Mutating a minibinder against bacterial cobalamin adenosyltransferase

The target, cobalamin adenosyltransferase: MQTAVTQKSISRQASYEACLFAIQKAEQLNININVSVADNKGLEMAFLRMENSFIHSIDIAKDKAYTSASFGFPTQQWSTIFKSMPHLEQGFSNRGRLIPFGGGMPIFENGIKIGAIGISGGTEEEDIICAKYAIEKIGLE

The starting binder: SWETYEGRREGALNIMRFMADGPNSILNGYTEEEAEEIARKLVEIFPLTEEDLEELLEIVKKHYQ

A model of the two together, with the target as the first chain:
């Protein structure tokens, strides 16, 4: 009987680099963000705050990373789900930590989810752009 | 990528597990028939297989036992 399993999760170094690249993109877009990177189980690995970011976006960024680590798809996908089943939105809004709009993205290496990134502080589209850029710049998908 | 078949399958399963979880589960607000329809819509949204639908329906079945 196998009593334990090996699981693959994002390293501290890649988590820090993803945060730095997200902020690099945010500076190019002239926005102020909070960025969080979580491991494959949604535990926070790195967080970075731009000095002028909106304070409420701190927990939103963390919860976007958590949500996408948990479900395994980008947080904007929730819009498609609720458009198809609008009666679900109320029930989901009563749960904690679920962020159902874009800016959270899972991070994959060779088809394996190893973590997730969450971005908050710009528009939804700007947050998604920062997340995609950060993942691409660390050489992942 | 999350858009692989395996990523889509796990995403849909995680949604149903989330809905079924706990004494104040989201599924408590729905009939079994409504929950089955939710499972069918997830298969459409994430494009999945009939076998994946059966797996989602098993989660529903266990919740309403």
């Amino acid at each position: 009987m196998q009593t334990a399993v090996t699981q693959k999760s994002i390293s501290r170094q890649a988590s820090y680099e993803a945060c730095l690249f997200a902020i690099q993109k945010a500076e190019q877009l002239n926005i102020n963000i909070n960025v969080s990177v979580a491991d494959n189980k949604g535990l926070e690995m790195a967080f970075l705050r731009m000095e002028n970011s909106f304070i409420h976006s701190i927990d939103i960024a963390k919860d976007k990373a958590y949500t996408s680590a948990s479900f395994g798809f980008p947080t904007q996908q929730w819009s498609t789900i609720f458009k198809s089943m609008p009666h679900l939105e109320q029930g989901f809004s009563n749960r904690g930590r679920l962020i159902p709009f874009g800016g959270g993205m899972p991070i994959f290496e060779n088809g394996i989810k190893i973590g997730a990134i969450g971005i908050s502080g710009g528009t939804e589209e700007e947050d998604i752009i920062c997340a995609k850029y950060a993942i691409e710049k660390i050489g992942l998908e | 990528s999350w858009e692989t078949y395996e990523g889509r399958r796990e995403g849909a399963l995680n949604i149903m597990r989330f809905m079924a979880d706990g004494p104040n589960s989201i599924l408590n607000g729905y009939t079994e028939e409504e929950a089955e329809e939710i499972a069918r819509k997830l298969v459409e949204i994430f494009p999945l297989t009939e076998e994946d639908l059966e797996e989602l329906l098993e989660i529903v079945k266990k919740h309403y036992q």

Nothing here was measured; every structure and every effect on binding was predicted.

1. Scoring the binder mutations I to E at position 15, M to I at position 19 and F to I at position 46 suggested poorer binding than the starting design, which remained the reference. The binder's I15 had nestled among target F71, F73, W78, I81 and F92, M19 against L88 and F92, and F46 against F73, Q77 and I81. The mutant could not be placed reliably. Burying a charge among hydrophobic residues was a plausible cost, though no mutation was isolated.

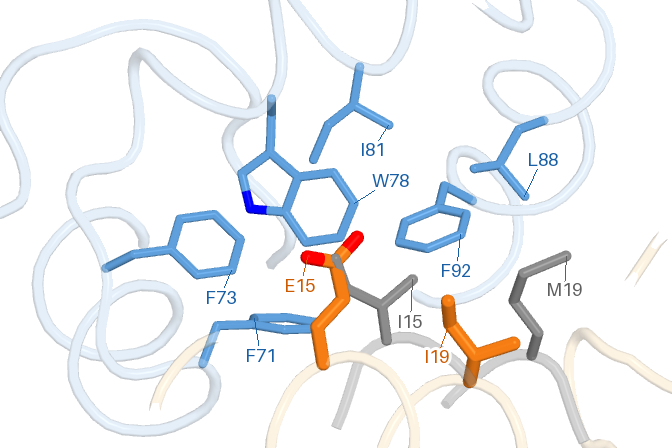
I to E at position 15 and M to I at position 19, with old side chains gray, new ones orange, and target F71, F73, W78, I81, L88 and F92 blue. Each close-up shows one of several predicted models, with close polar atoms joined by dashes; the text follows the consensus of the predictions, so the two can differ.

2. In a word, the prediction for N to D at position 24 was "better". In a binder loop, N24 had only grazed target R95, whereas D24 formed a salt bridge with it. The two side chains are similar in size, so the added negative charge probably explained the gain. This mutant became the reference.

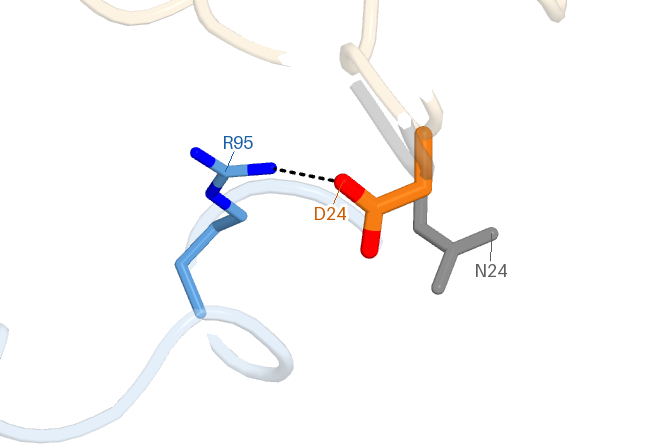
N to D at position 24, with target R95.

3. Introduced into the reference, G to N at position 7, M to L at position 19 and E to K at position 32 produced essentially no net change in predicted binding. The binder's N7 reached target F108, but L19 kept only target F92, and binder I15 lost its own contact with that ring. Position 32 made no lasting contact either way. Gains and losses may have cancelled, and the mutations were dropped.

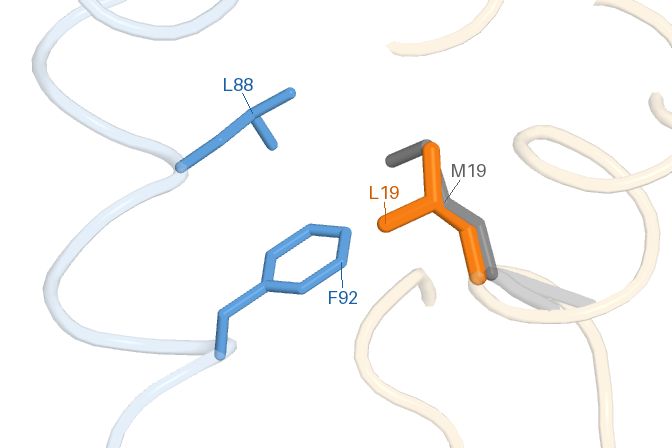
M to L at position 19, with target L88 and F92.

4. Scoring of Y to Q at position 30, K to I at position 41 and L to M at position 42 placed the mutant below the reference in predicted binding. The binder's Y30 had rested on target H87 and L88 and hydrogen-bonded to the H87 backbone, while K41 and L42, in its second helix, met target M85. No dependable model of the complex emerged, so blaming the lost ring was only a guess. The reference stayed.

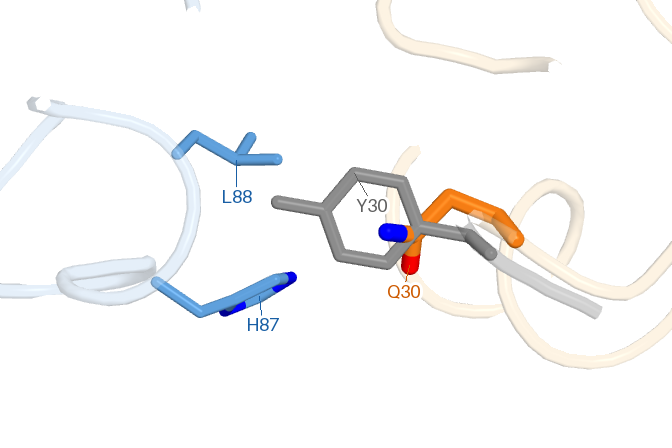
Y to Q at position 30, with target H87 and L88.

5. Applied to the reference, I to V at position 15 favored binding in the prediction. From the binder's first helix, V15 still met target F71, F73, W78 and F92, giving up only I81. A lost contact did not itself explain a gain, but a side chain one carbon smaller and still hydrophobic may have fitted more comfortably among those rings. V15 was carried forward.

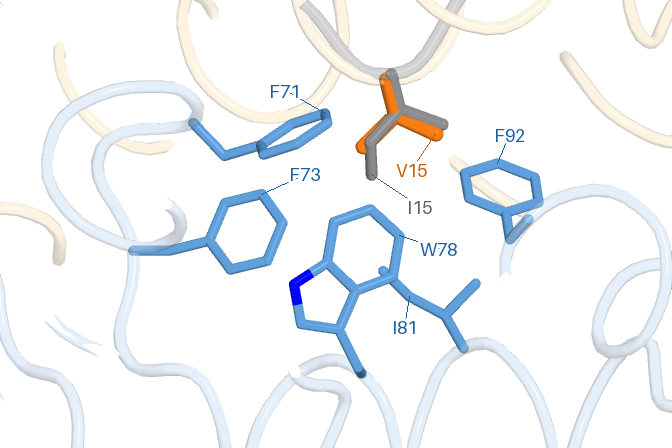
I to V at position 15, with target F71, F73, W78, I81 and F92.

6. The computed effect of F to L at position 46 on binding was strongly detrimental. From the binder's second helix, F46 had lain against target F73, Q77 and I81, and the mutant had no trustworthy placement. Leucine is hydrophobic too, so the size or flat face of the ring probably mattered. F46 was retained.

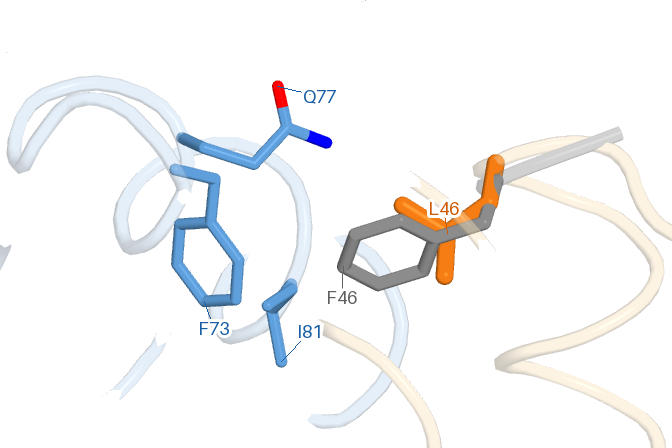
F to L at position 46, with target F73, Q77 and I81.

7. Scoring T to R at position 4, G to N at position 7 and G to A at position 29 suggested better binding. None of these binder positions had made a lasting contact in the reference. Now R4 touched target G111 and formed a salt bridge with E141, while N7 met target F108 and hydrogen-bonded to the G111 backbone. Binder A29 stayed unengaged, the backbone of binder S1 gained a hydrogen bond to target E141, and binder F46 lost target Q77. The wider interface probably helped, and all three mutations entered the reference.

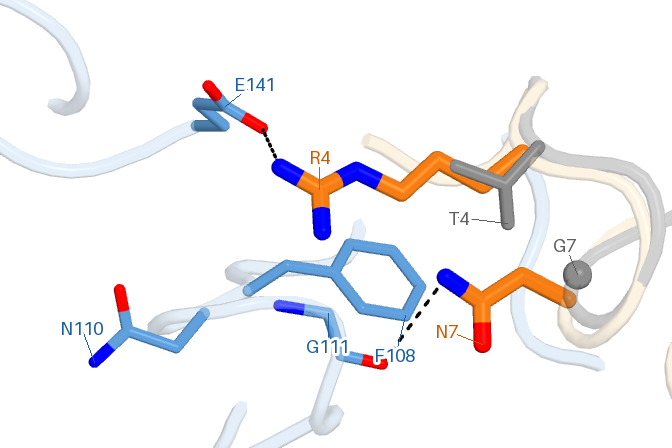
T to R at position 4 and G to N at position 7, with target F108, N110, G111 and E141.

8. Summed up briefly, the prediction for F to M at position 46 was "far worse". The binder's F46 had pressed on target F73 and I81, but M46 merely brushed I81. Binder R4 lost target G111, and binder N7 and N14 lost their hydrogen bonds to the target backbone at G111 and F71, suggesting that the ring helped seat the whole binder. A new salt bridge from binder D21 to target R95 did not compensate, and the mutant was discarded.

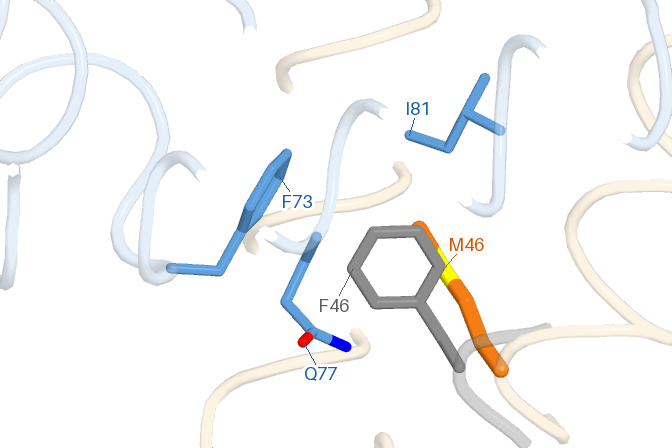
F to M at position 46, with target F73, Q77 and I81.

9. Introduced into the reference, N to V at position 14, L to M at position 42 and F to Y at position 46 produced a large loss in predicted binding. The binder's V14 still touched target F71, but its side chain could not hydrogen-bond. Binder M42 only skimmed target M85, and Y46 kept target F73 without I81. Binder W2, R4 and N7 each lost an interaction too. The blame could not be divided, and none of the mutations was kept.

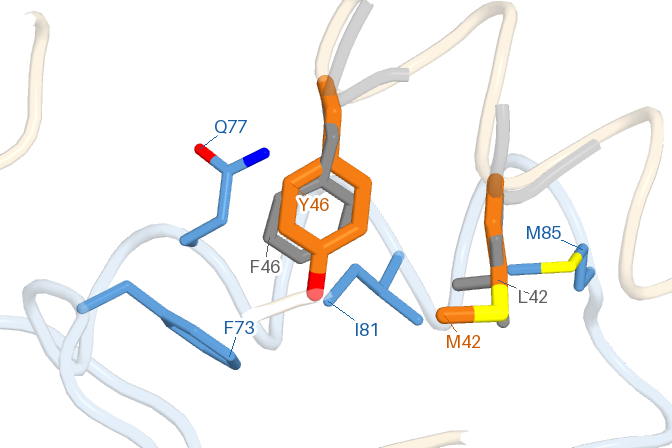
F to Y at position 46 and L to M at position 42, with target F73, Q77, I81 and M85.

10. Scoring of S to A at position 25 placed it about level with the reference in predicted binding. Either residue in this binder loop only grazed target R95, so the serine hydroxyl appeared dispensable. Elsewhere, binder D21 gained a salt bridge to R95 and binder F18 lost target L98. The reference was unchanged.

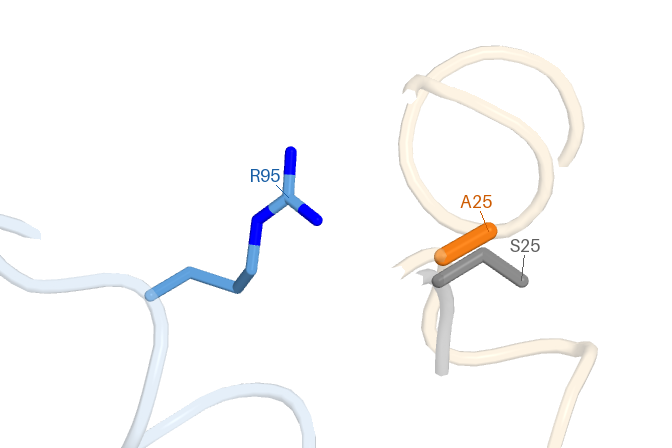
S to A at position 25, with target R95.

11. Applied to the reference, S to W at position 1, W to I at position 2 and Y to W at position 30 strongly disfavored modelled binding. The binder's W1 took over the former W2 site on target F73, P74, Q77 and F108, leaving I2 unengaged, and W30 still covered target H87 and L88. However, hydrogen bonds from binder positions 1, 7 and 30 to target E141, G111 and H87 disappeared. Similar packing apparently could not make up for them, and the mutant was set aside.

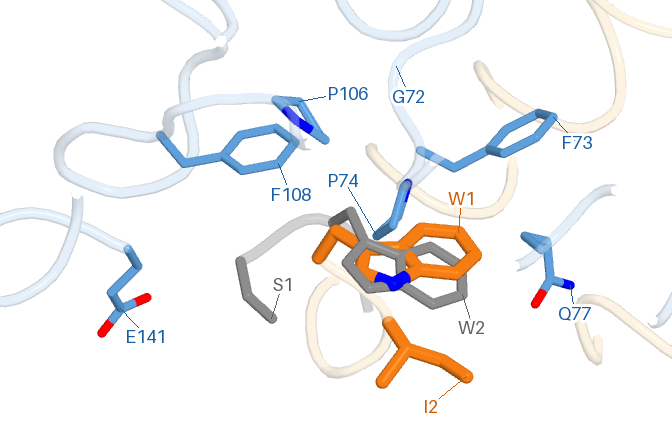
S to W at position 1 and W to I at position 2, with target residues including F73, P74, Q77, F108 and E141.

12. The predicted effect of R to D at position 4, V to M at position 15 and Y to F at position 30 was highly detrimental. The binder's D4 lost target G111 and E141, the latter perhaps through charge repulsion. Binder M15 traded target F73 for I81, and F30, lacking a hydroxyl, kept its packing but lost the hydrogen bond to target H87. Binder N14 also lost its bond to target F71. Any of these could have contributed, and the reference stood.

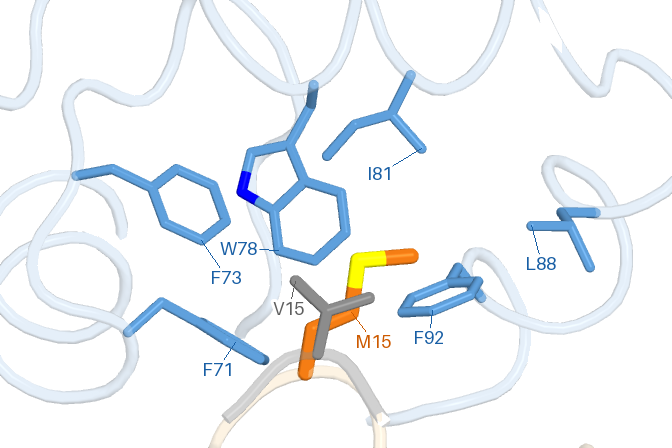
V to M at position 15, with target F71, F73, W78, I81, L88 and F92.

13. Scoring P to K at position 47 suggested essentially unchanged binding. Neither residue in this binder loop held on to the target, which probably explained why exchanging a rigid side chain for a flexible, charged one mattered so little. The reference kept P47.

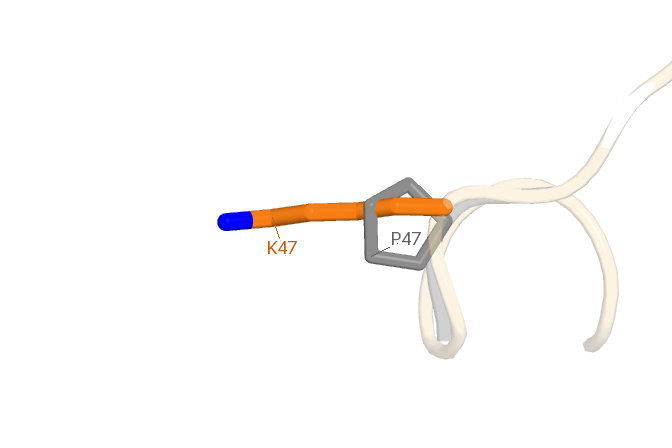
P to K at position 47, with no target residue near enough to be drawn.

14. In short, the prediction for G to E at position 11 was "much worse". In the binder's first helix, G11 had lain just within reach of target F71 and F73. E11 pressed on F73, while binder N7 and N14 lost their hydrogen bonds to the target backbone and binder V15 lost target F92. The added side chain may have wedged the helix away, and the mutation was rejected.

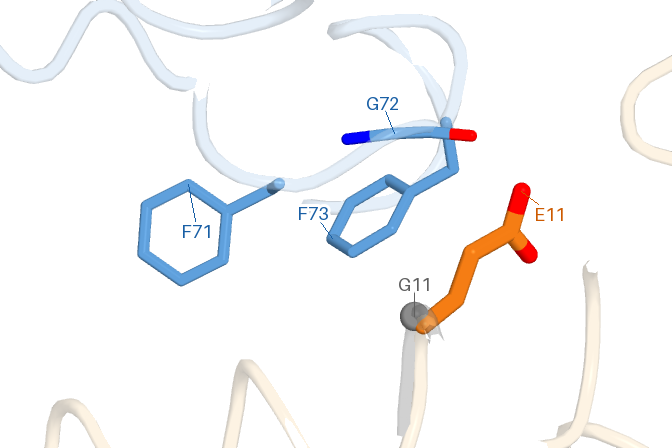
G to E at position 11, with target F71, G72 and F73.

15. Introduced into the reference, G to M at position 11 produced a steep loss in computed binding. The binder could no longer be positioned with confidence. Because methionine is uncharged, this result and the glutamate result together pointed to a lack of room beside target F71 and F73. Glycine stayed.

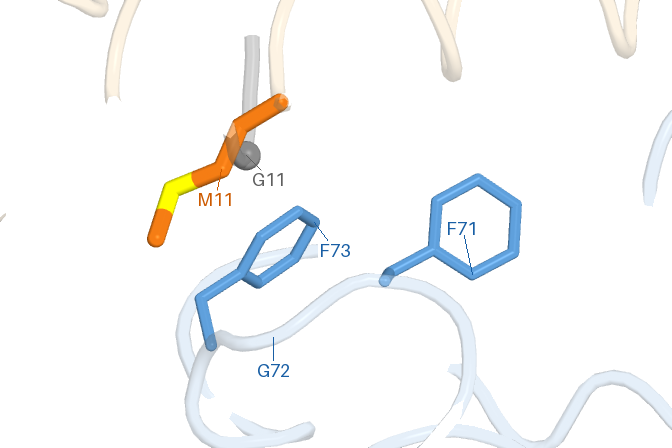
G to M at position 11, with target F71, G72 and F73.

16. Scoring of G to N at position 11, F to H at position 18 and F to Y at position 46 placed predicted binding far below the reference. The binder's F18 had spanned target F71, F92, R95 and L98, a largely nonpolar patch that histidine might suit less well. With no reliable complex to inspect, and positions 11 and 46 already sensitive, its share remained unknown. All three mutations were dropped.

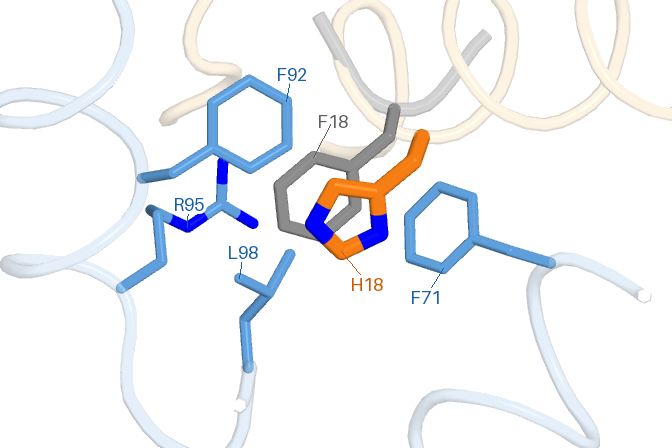
F to H at position 18, with target F71, F92, R95 and L98.

17. Applied to the reference, M to A at position 19, S to A at position 25 and P to K at position 47 favored predicted binding. The binder's A19 kept target F92 but released L88, A25 no longer grazed target R95, and K47 stayed unengaged. The last two mutations had each been neutral alone, which pointed to A19 or to the combination, though the contacts did not explain the gain. All three were kept.

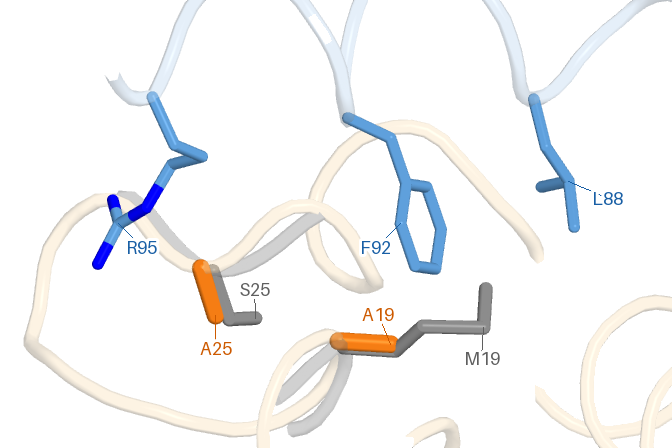
M to A at position 19 and S to A at position 25, with target L88, F92 and R95.

Mutant 17 was the best design overall and was predicted to bind far better than the start. It carried the new residues R4, N7, V15, A19, D24, A25, A29 and K47.

The final binder: SWERYENRREGALNVMRFAADGPDAILNAYTEEEAEEIARKLVEIFKLTEEDLEELLEIVKKHYQ

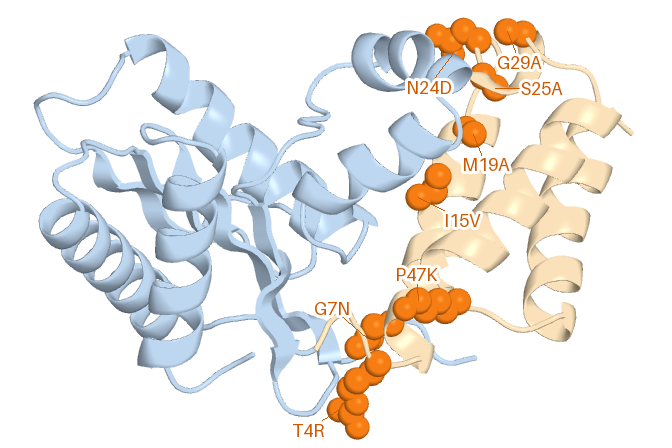
The whole final complex, with the target pale blue, the binder pale orange and the side chains that differ from the start as orange spheres.

Against this target, the predictions favored a close hydrophobic fit over F71, F73, W78, I81 and F92. On the binder, that meant glycine at position 11, a compact valine at 15 and phenylalanine at 46, with alanine sufficient at 19. Binder W2, F18 and Y30 supplied further aromatic packing, and K41 and L42 covered target M85, although these were only mutated in groups. Binder I26, I38 and I45 added hydrophobic contacts and were never varied.

Around that core, the predictions favored an acidic residue at binder position 24, facing target R95, and designs that preserved hydrogen bonds from binder N7, N14 and Y30 to the target backbone. Arginine at binder position 4 belonged to a favorable group, but its salt bridge to target E141 was absent from the final model. The changes most clearly disfavored were adding bulk at position 11 and replacing the ring at position 46, even with another hydrophobic side chain.